Student: The target is a YceI family protein from Litorimonas: MLDLRILSFSVFALCLTGCGQPQDLIQASAQDDTAEAKQETNWTVVKEESFIKFSAQQQGEEFEGEFTEFDAEILFYSDDLDVSKVTVKIPIQSADAGDSERNNTLPGKAWFSAKSYPVAIFRSDSIIETKEGAYSAIGSLSMKGTMRDIELPFSLSSSKESDGKVVMTGSMTLDRTHWNIGEDPWNTDEWVSRDIKLNVQITATPE

The starting binder is a nanobody: QVQLVESGGGLVQPGRSLRLSCAASGYTLGNYYNAWYRQAPGKQRELVASIGMFGKTTYADSVKGRFTISRDNGKNTVYLQMNSLKPEDTAVYYCNVGRPRYWGQGTQVTVSS

Here is the predicted structure of the unmutated complex.
Amino acid sequence: MLDLRILSFSVFALCLTGCGQPQDLIQASAQDDTAEAKQETNWTVVKEESFIKFSAQQQGEEFEGEFTEFDAEILFYSDDLDVSKVTVKIPIQSADAGDSERNNTLPGKAWFSAKSYPVAIFRSDSIIETKEGAYSAIGSLSMKGTMRDIELPFSLSSSKESDGKVVMTGSMTLDRTHWNIGEDPWNTDEWVSRDIKLNVQITATPE
Amino acid sequence: QVQLVESGGGLVQPGRSLRLSCAASGYTLGNYYNAWYRQAPGKQRELVASIGMFGKTTYADSVKGRFTISRDNGKNTVYLQMNSLKPEDTAVYYCNVGRPRYWGQGTQVTVSS
Repeated sequence: MLDLRILSFSVFALCLTGCGQPQDLIQASAQDDTAEAKQETNWTVVKEESFIKFSAQQQGEEFEGEFTEFDAEILFYSDDLDVSKVTVKIPIQSADAGDSERNNTLPGKAWFSAKSYPVAIFRSDSIIETKEGAYSAIGSLSMKGTMRDIELPFSLSSSKESDGKVVMTGSMTLDRTHWNIGEDPWNTDEWVSRDIKLNVQITATPE
Repeated sequence: QVQLVESGGGLVQPGRSLRLSCAASGYTLGNYYNAWYRQAPGKQRELVASIGMFGKTTYADSVKGRFTISRDNGKNTVYLQMNSLKPEDTAVYYCNVGRPRYWGQGTQVTVSS
């Protein structure tokens, strides 16, 4: 019986439950209700008020650097974290470790291999609220062609100057050797610490 | 080794259109913010338009609705479509990649009757 080919049921069910309803309604509602300036669930990064900083030790001395360029695609529904998603792109060539020798070395093949892998990417799989105002972004970080699961604890606050901006802050420690950053013989703590501390601030405005 | 080459400037009458191109070599534009800046004689260089790594665009208020920034990743080129040109748009237009990184040499746009 050709009419029992359930393709139309599968298609209509997918459209009704998953692919468009909550997001389209939220986006359409936000656009209609807030056409002049009201909040949407899409957020735009305010680059001048955002940073990705890192620190490590070289031969026992701490150094701090930052990625001076990055962007994020932020879909955040405070009342429905299950559909919230964050993707962050970080150009490796934007790394500034405060020293010309480090800056000349970091893009190299044994380290970031920036020519082959020019962008690090974080993609959230889920965002959970751990307590009021505290969250974790659970997802994957791809660097140097390797993808690893990570969890970034973060908090949200309103900007003091306040204009609908939200400030996300988070920190974590990564082991660089999980991405083969610093290949043999640099894959130990002897020269550059394996532990890399990240401190992240992303300030964003609703679209 | 990184080069940004602007083209498409010229002299046009008010109300006409121009399309600027910025072709990059040694640099993959889609991995960075790209922007067009302009500098009129006697004025500071100002941001005209930008496009982010996810394709989101921003515009100076003075060009909003008239100018469109776009990027073709396959050609490694960023564009500025400039419609309804005004004499106030007369400037040297510069392509910019990253912050405060690489600049093109600029292309002159003159809007005059």

Where do they meet?

Tutor: Mostly on target strands, around D71, A72, E73, T87, K89, P91 and V119, and on loops carrying K47, E69 and E207. The binder's CDR2 supplies M53, F54 and K56, CDR1 supplies N31, Y32 and Y33, and CDR3 supplies R99. Numbering is sequential along each chain. All structures and outcomes here are computed, and none is backed by experiment.

Student: The parent is the best design so far, initially this one. Would a variant with G52R and R99W bind more weakly or more strongly?

Tutor: More weakly, the prediction says. In the parent, G52 only grazes the target's D71, and R99 makes a backbone hydrogen bond to E69. The variant cannot be placed reliably, so neither change can be singled out.

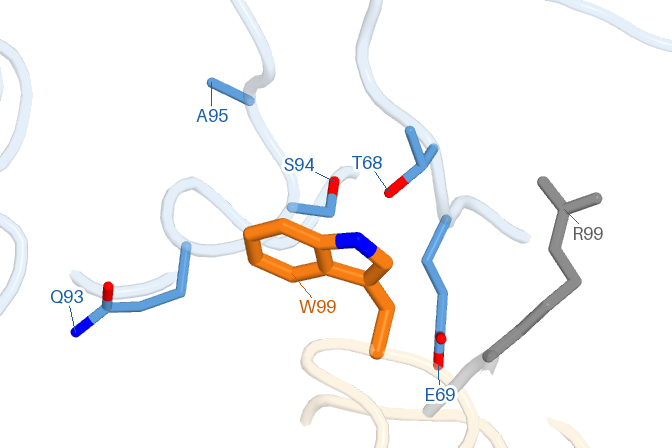
R99W, overlaid on the parent's pose near target T68, E69 and Q93, with the old side chain gray, the new one orange and target residues blue. Only one of the repeated predictions is pictured each time, with dashes for its possible hydrogen bonds; the text goes by what most predictions agree on, which may be fewer bonds.

Student: Explain what M53A does to binding.

Tutor: It is predicted to impair it severely. M53 lies against the target's E69, F70, D71, K89 and P91, and with alanine the model finds no dependable pose. Methionine's long, flexible side chain probably fills space that a methyl group cannot.

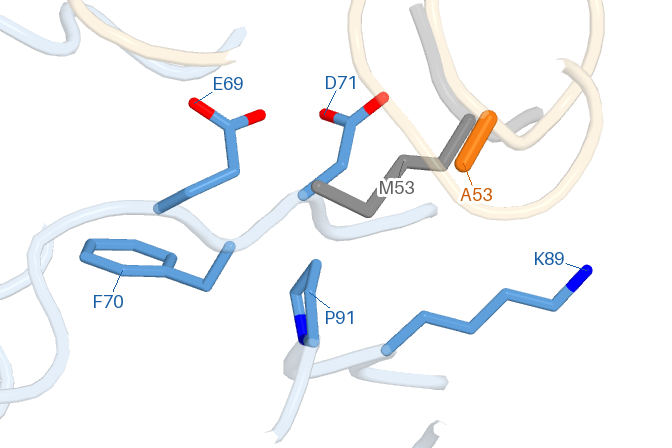
M53A beside target E69, F70, D71, K89 and P91.

Student: Do G52R, R99W and P100K together enhance affinity over the parent?

Tutor: Yes, predicted affinity rises, and this becomes the parent. R52 forms a salt bridge with the target's D71, hydrogen-bonds to the V45 backbone and rests against T44. W99 keeps the backbone bond to E69 and leans on K47. The binder's R101 gains a hydrogen bond to T68, while Y33 loses K47 and D71.

Only P100K separates this from the first trial, yet neither proline nor lysine holds a contact there. Perhaps removing the rigid proline lets CDR3 settle differently.

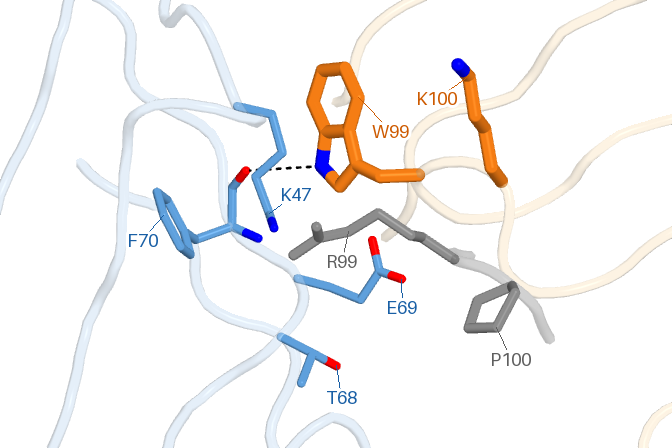
R99W and P100K near target K47, T68, E69 and F70.

Student: Would Y27Q, M53K and F54K make binding weaker or stronger?

Tutor: Much weaker, most likely, with no trustworthy pose. Y27 has no lasting contact, but M53 and F54 both touch the target's K89, and F54 also covers D71, A72, E73 and T87. Lysines would replace greasy surfaces with positive charges beside K89, a plausible cause, though the changes are not separated.

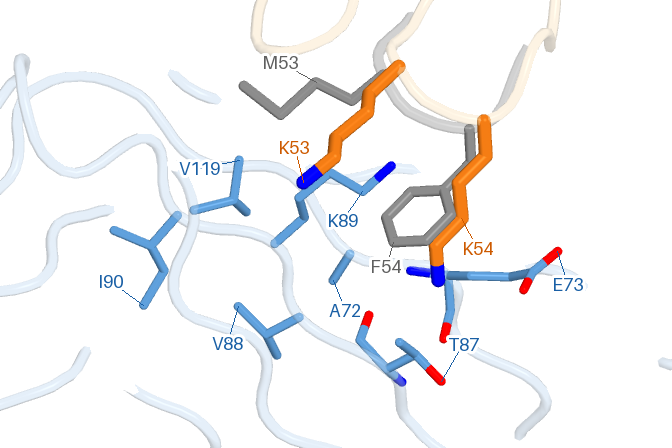
M53K and F54K, overlaid on the parent's pose near target A72, E73, T87 and K89.

Student: What do F54W and W99F do to binding?

Tutor: They sharply impair it in the prediction. Both positions stay aromatic, but the ring over the target's strands grows while the one against K47 shrinks. The model cannot settle on a complex, and this trial alone cannot say which change matters.

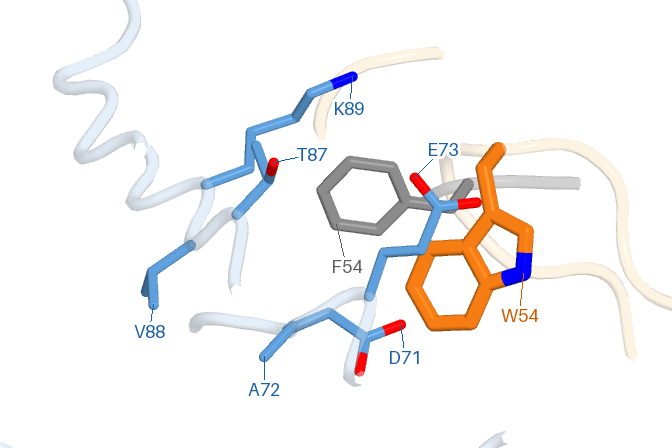
F54W, overlaid on the parent's pose near target D71, A72, E73, T87 and K89.

Student: Does Y33H enhance affinity?

Tutor: No, predicted affinity is comparable, and the parent stays. Y33 has no regular contact in this parent, while H33 makes a backbone hydrogen bond to the target's E69. That addition brings no clear benefit.

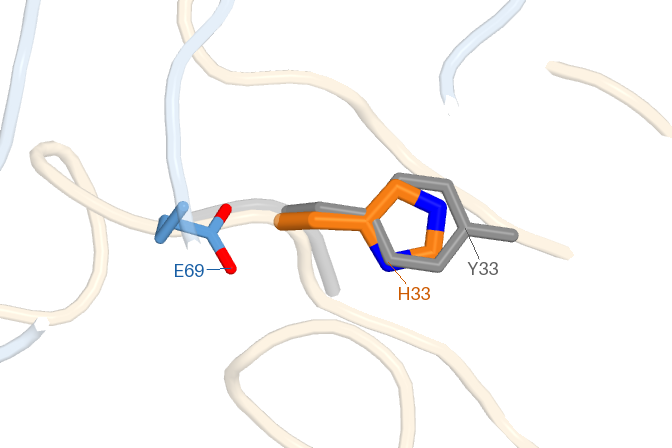
Y33H beside target E69.

Student: With G30S and G98S, is binding weaker or stronger?

Tutor: Stronger, most likely, and both are carried forward. Position 30 just brushes the target's K89 as either glycine or serine. Position 98 goes from brushing E69 to hydrogen-bonding with it, and a small hydroxyl suits a carboxylate. That is the likelier explanation, although either serine could also steady its loop.

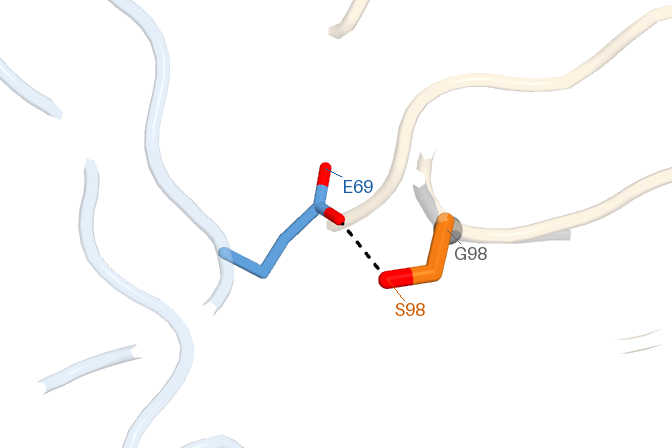
G98S beside target E69.

Student: Explain what R52H does.

Tutor: It greatly impairs predicted binding. Histidine, shorter and mostly uncharged, hardly reaches the target's D71, and both the salt bridge and the bond to the V45 backbone disappear. W99 also loses its bond to E69, while K56 picks up contact with T44. Arginine's reach and charge both appear to matter.

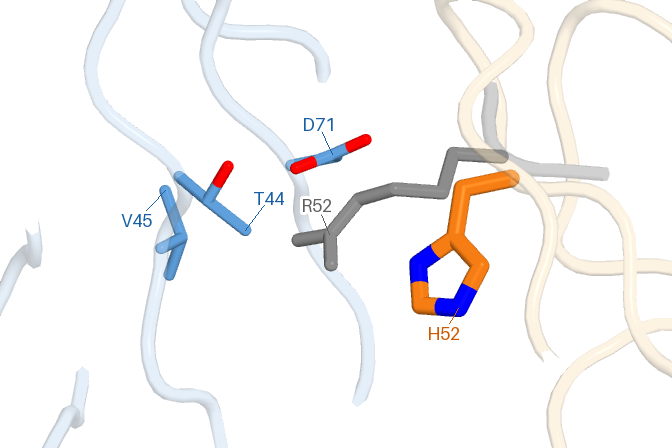
R52H beside target T44, V45 and D71.

Student: Do N31D, Y32L and S98A enhance affinity?

Tutor: No, it is predicted to diminish. D31 still meets the target's V119 but lacks the hydrogen bond N31 makes to K89 in this parent. L32 retains tyrosine's contacts with E69 and P91. A98 touches E69, as W99 now does, but has no hydroxyl to offer it. The lost hydrogen bonds may explain the decline.

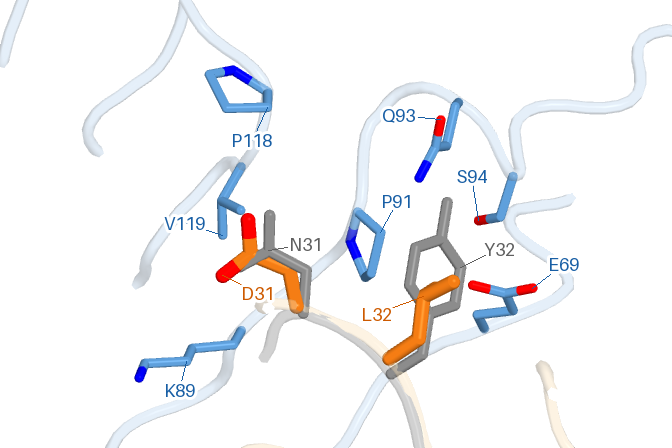
N31D and Y32L near target E69, K89, P91 and V119.

Student: Would S30Q with S98E bind more weakly or more strongly?

Tutor: Far more weakly, by the prediction. Q30 loses the faint touch on the target's K89. E98 hydrogen-bonds to T68 and presses against E69 without bonding to it, and W99 loses its own bond to E69. New contacts from R52 to D71 and W99 to E48 do not compensate. Putting one acid beside another is the likely problem, though Q30 may contribute.

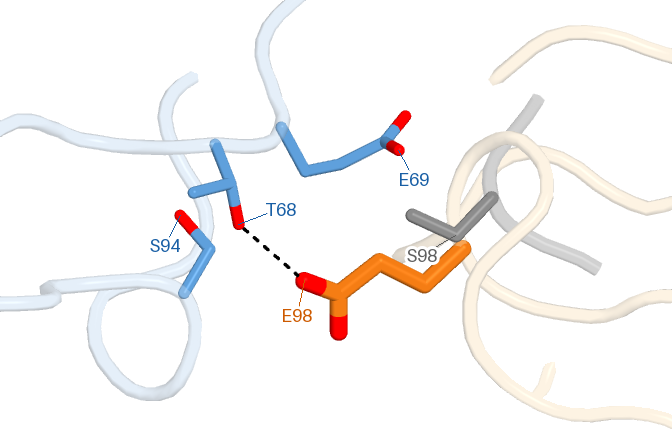
S98E near target T68, E69 and S94.

Student: What do R52Y, M53W and R101H do to binding?

Tutor: They are expected to impair it badly, and no reliable pose emerges. Tyrosine cannot reproduce R52's salt bridge with the target's D71, and tryptophan may be too bulky for M53's place. R101 only skims T68 in this parent, so I suspect the CDR2 changes.

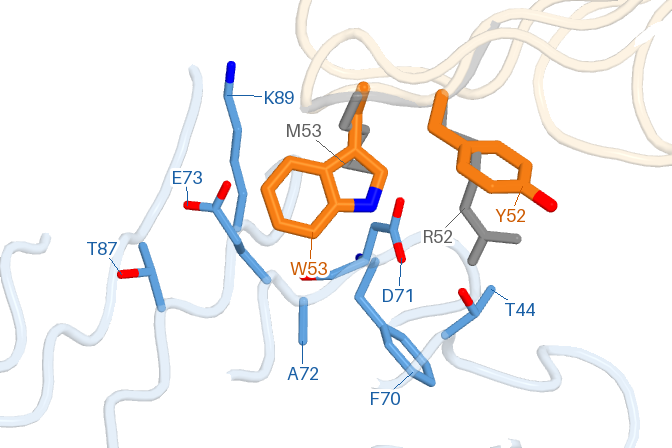
M53W and R52Y, overlaid on the parent's pose near target T44, F70, D71 and K89.

Student: Does F54W alone enhance affinity?

Tutor: No, it is comparable in the model, so F54 stays. Tryptophan covers the same target residues: D71, A72, E73, T87 and K89. The larger ring evidently fits, which casts suspicion on W99F in the earlier pairing, although that trial had a different parent.

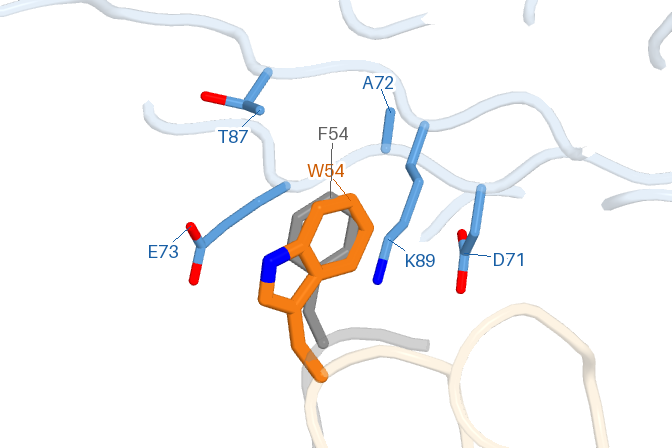
F54W beside target D71, A72, E73, T87 and K89.

Student: Would R52F with F54T be weaker or stronger?

Tutor: Much weaker, most likely, and the model cannot place it with confidence. Phenylalanine has neither the charge for the target's D71 nor a side-chain donor for the V45 backbone, and threonine offers far less surface than F54's ring. Either loss could be enough.

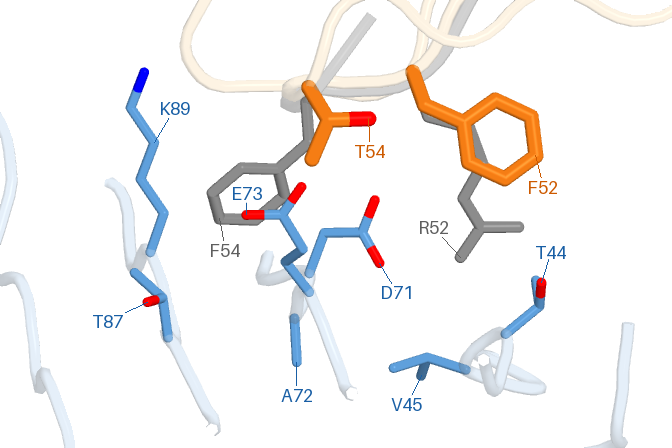
F54T and R52F, overlaid on the parent's pose near target V45, D71, E73 and T87.

Student: Explain what Y33H does in the current parent.

Tutor: It enhances predicted binding and is carried forward. Here tyrosine and histidine make the same backbone hydrogen bond to the target's E69, so the contacts do not explain the gain. The change was neutral before the serines arrived at 30 and 98, so its value may depend on its surroundings.

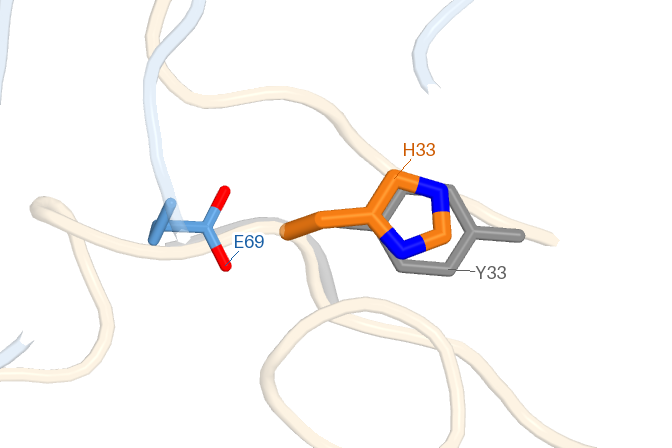
Y33H beside target E69.

Student: Do Y32D and S98G enhance affinity?

Tutor: No, predicted affinity falls steeply, with no credible pose. Aspartate replaces a ring lying against the target's E69 and P91 with a charge that could repel E69. Glycine removes S98's hydroxyl, the likely partner for that same acid. Earlier parents dock with G98, which points toward Y32D without isolating it.

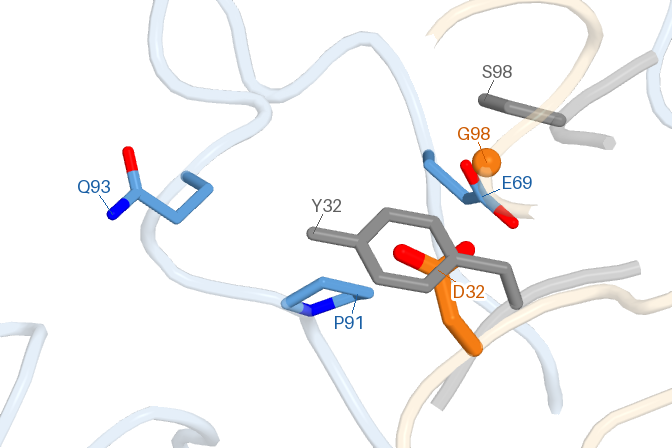
Y32D and S98G near target E69, P91 and Q93.

Student: Would F54L bind more weakly or more strongly?

Tutor: Far more weakly, the model says. Leucine still touches the target's D71, A72, E73 and K89, and adds a backbone hydrogen bond to D71. But it misses T87, and K56 no longer nestles against E207. Since tryptophan is tolerated, this spot seems to need a broad, flat ring.

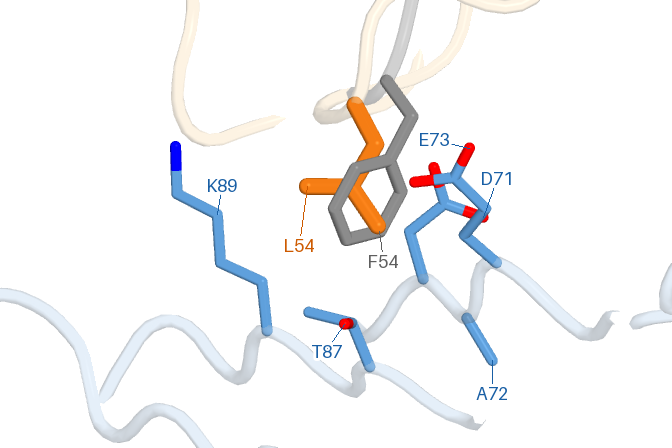
F54L beside target D71, A72, E73, T87 and K89.

Student: Which design is best overall?

Tutor: The one with G30S, Y33H, G52R, G98S, R99W and P100K. It is predicted to bind far better than the start, with a confidently modelled interface: QVQLVESGGGLVQPGRSLRLSCAASGYTLSNYHNAWYRQAPGKQRELVASIRMFGKTTYADSVKGRFTISRDNGKNTVYLQMNSLKPEDTAVYYCNVSWKRYWGQGTQVTVSS

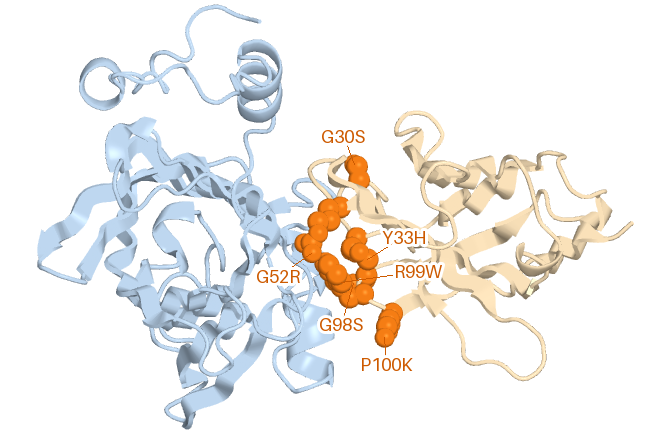
The final complex, with the target pale blue, the binder pale orange and side chains that differ from the start as orange spheres.

Student: So what does this target want from a binder?

Tutor: The predictions favor a CDR2 core with arginine at 52 to pair with the target's D71 and reach the V45 backbone, methionine at 53 against F70 and P91, and phenylalanine or tryptophan at 54 across the strands. K56 adds a salt bridge to E207.

Around the target's E69, they favor hydrogen-bonding partners: serine at 98, histidine at 33 through a backbone bond, and tryptophan at 99, which also meets K47. Lysine is preferred to proline at 100, apparently for indirect reasons. In CDR1, the best design keeps N31 bonded to K89 and Y32 against P91.

They argue against shrinking 53, removing the ring at 54 or replacing the arginine at 52. Less certainly, because those changes come in combinations, they disfavor lysines at 53 and 54, beside the target's K89, and acids at 32 or 98, beside its E69.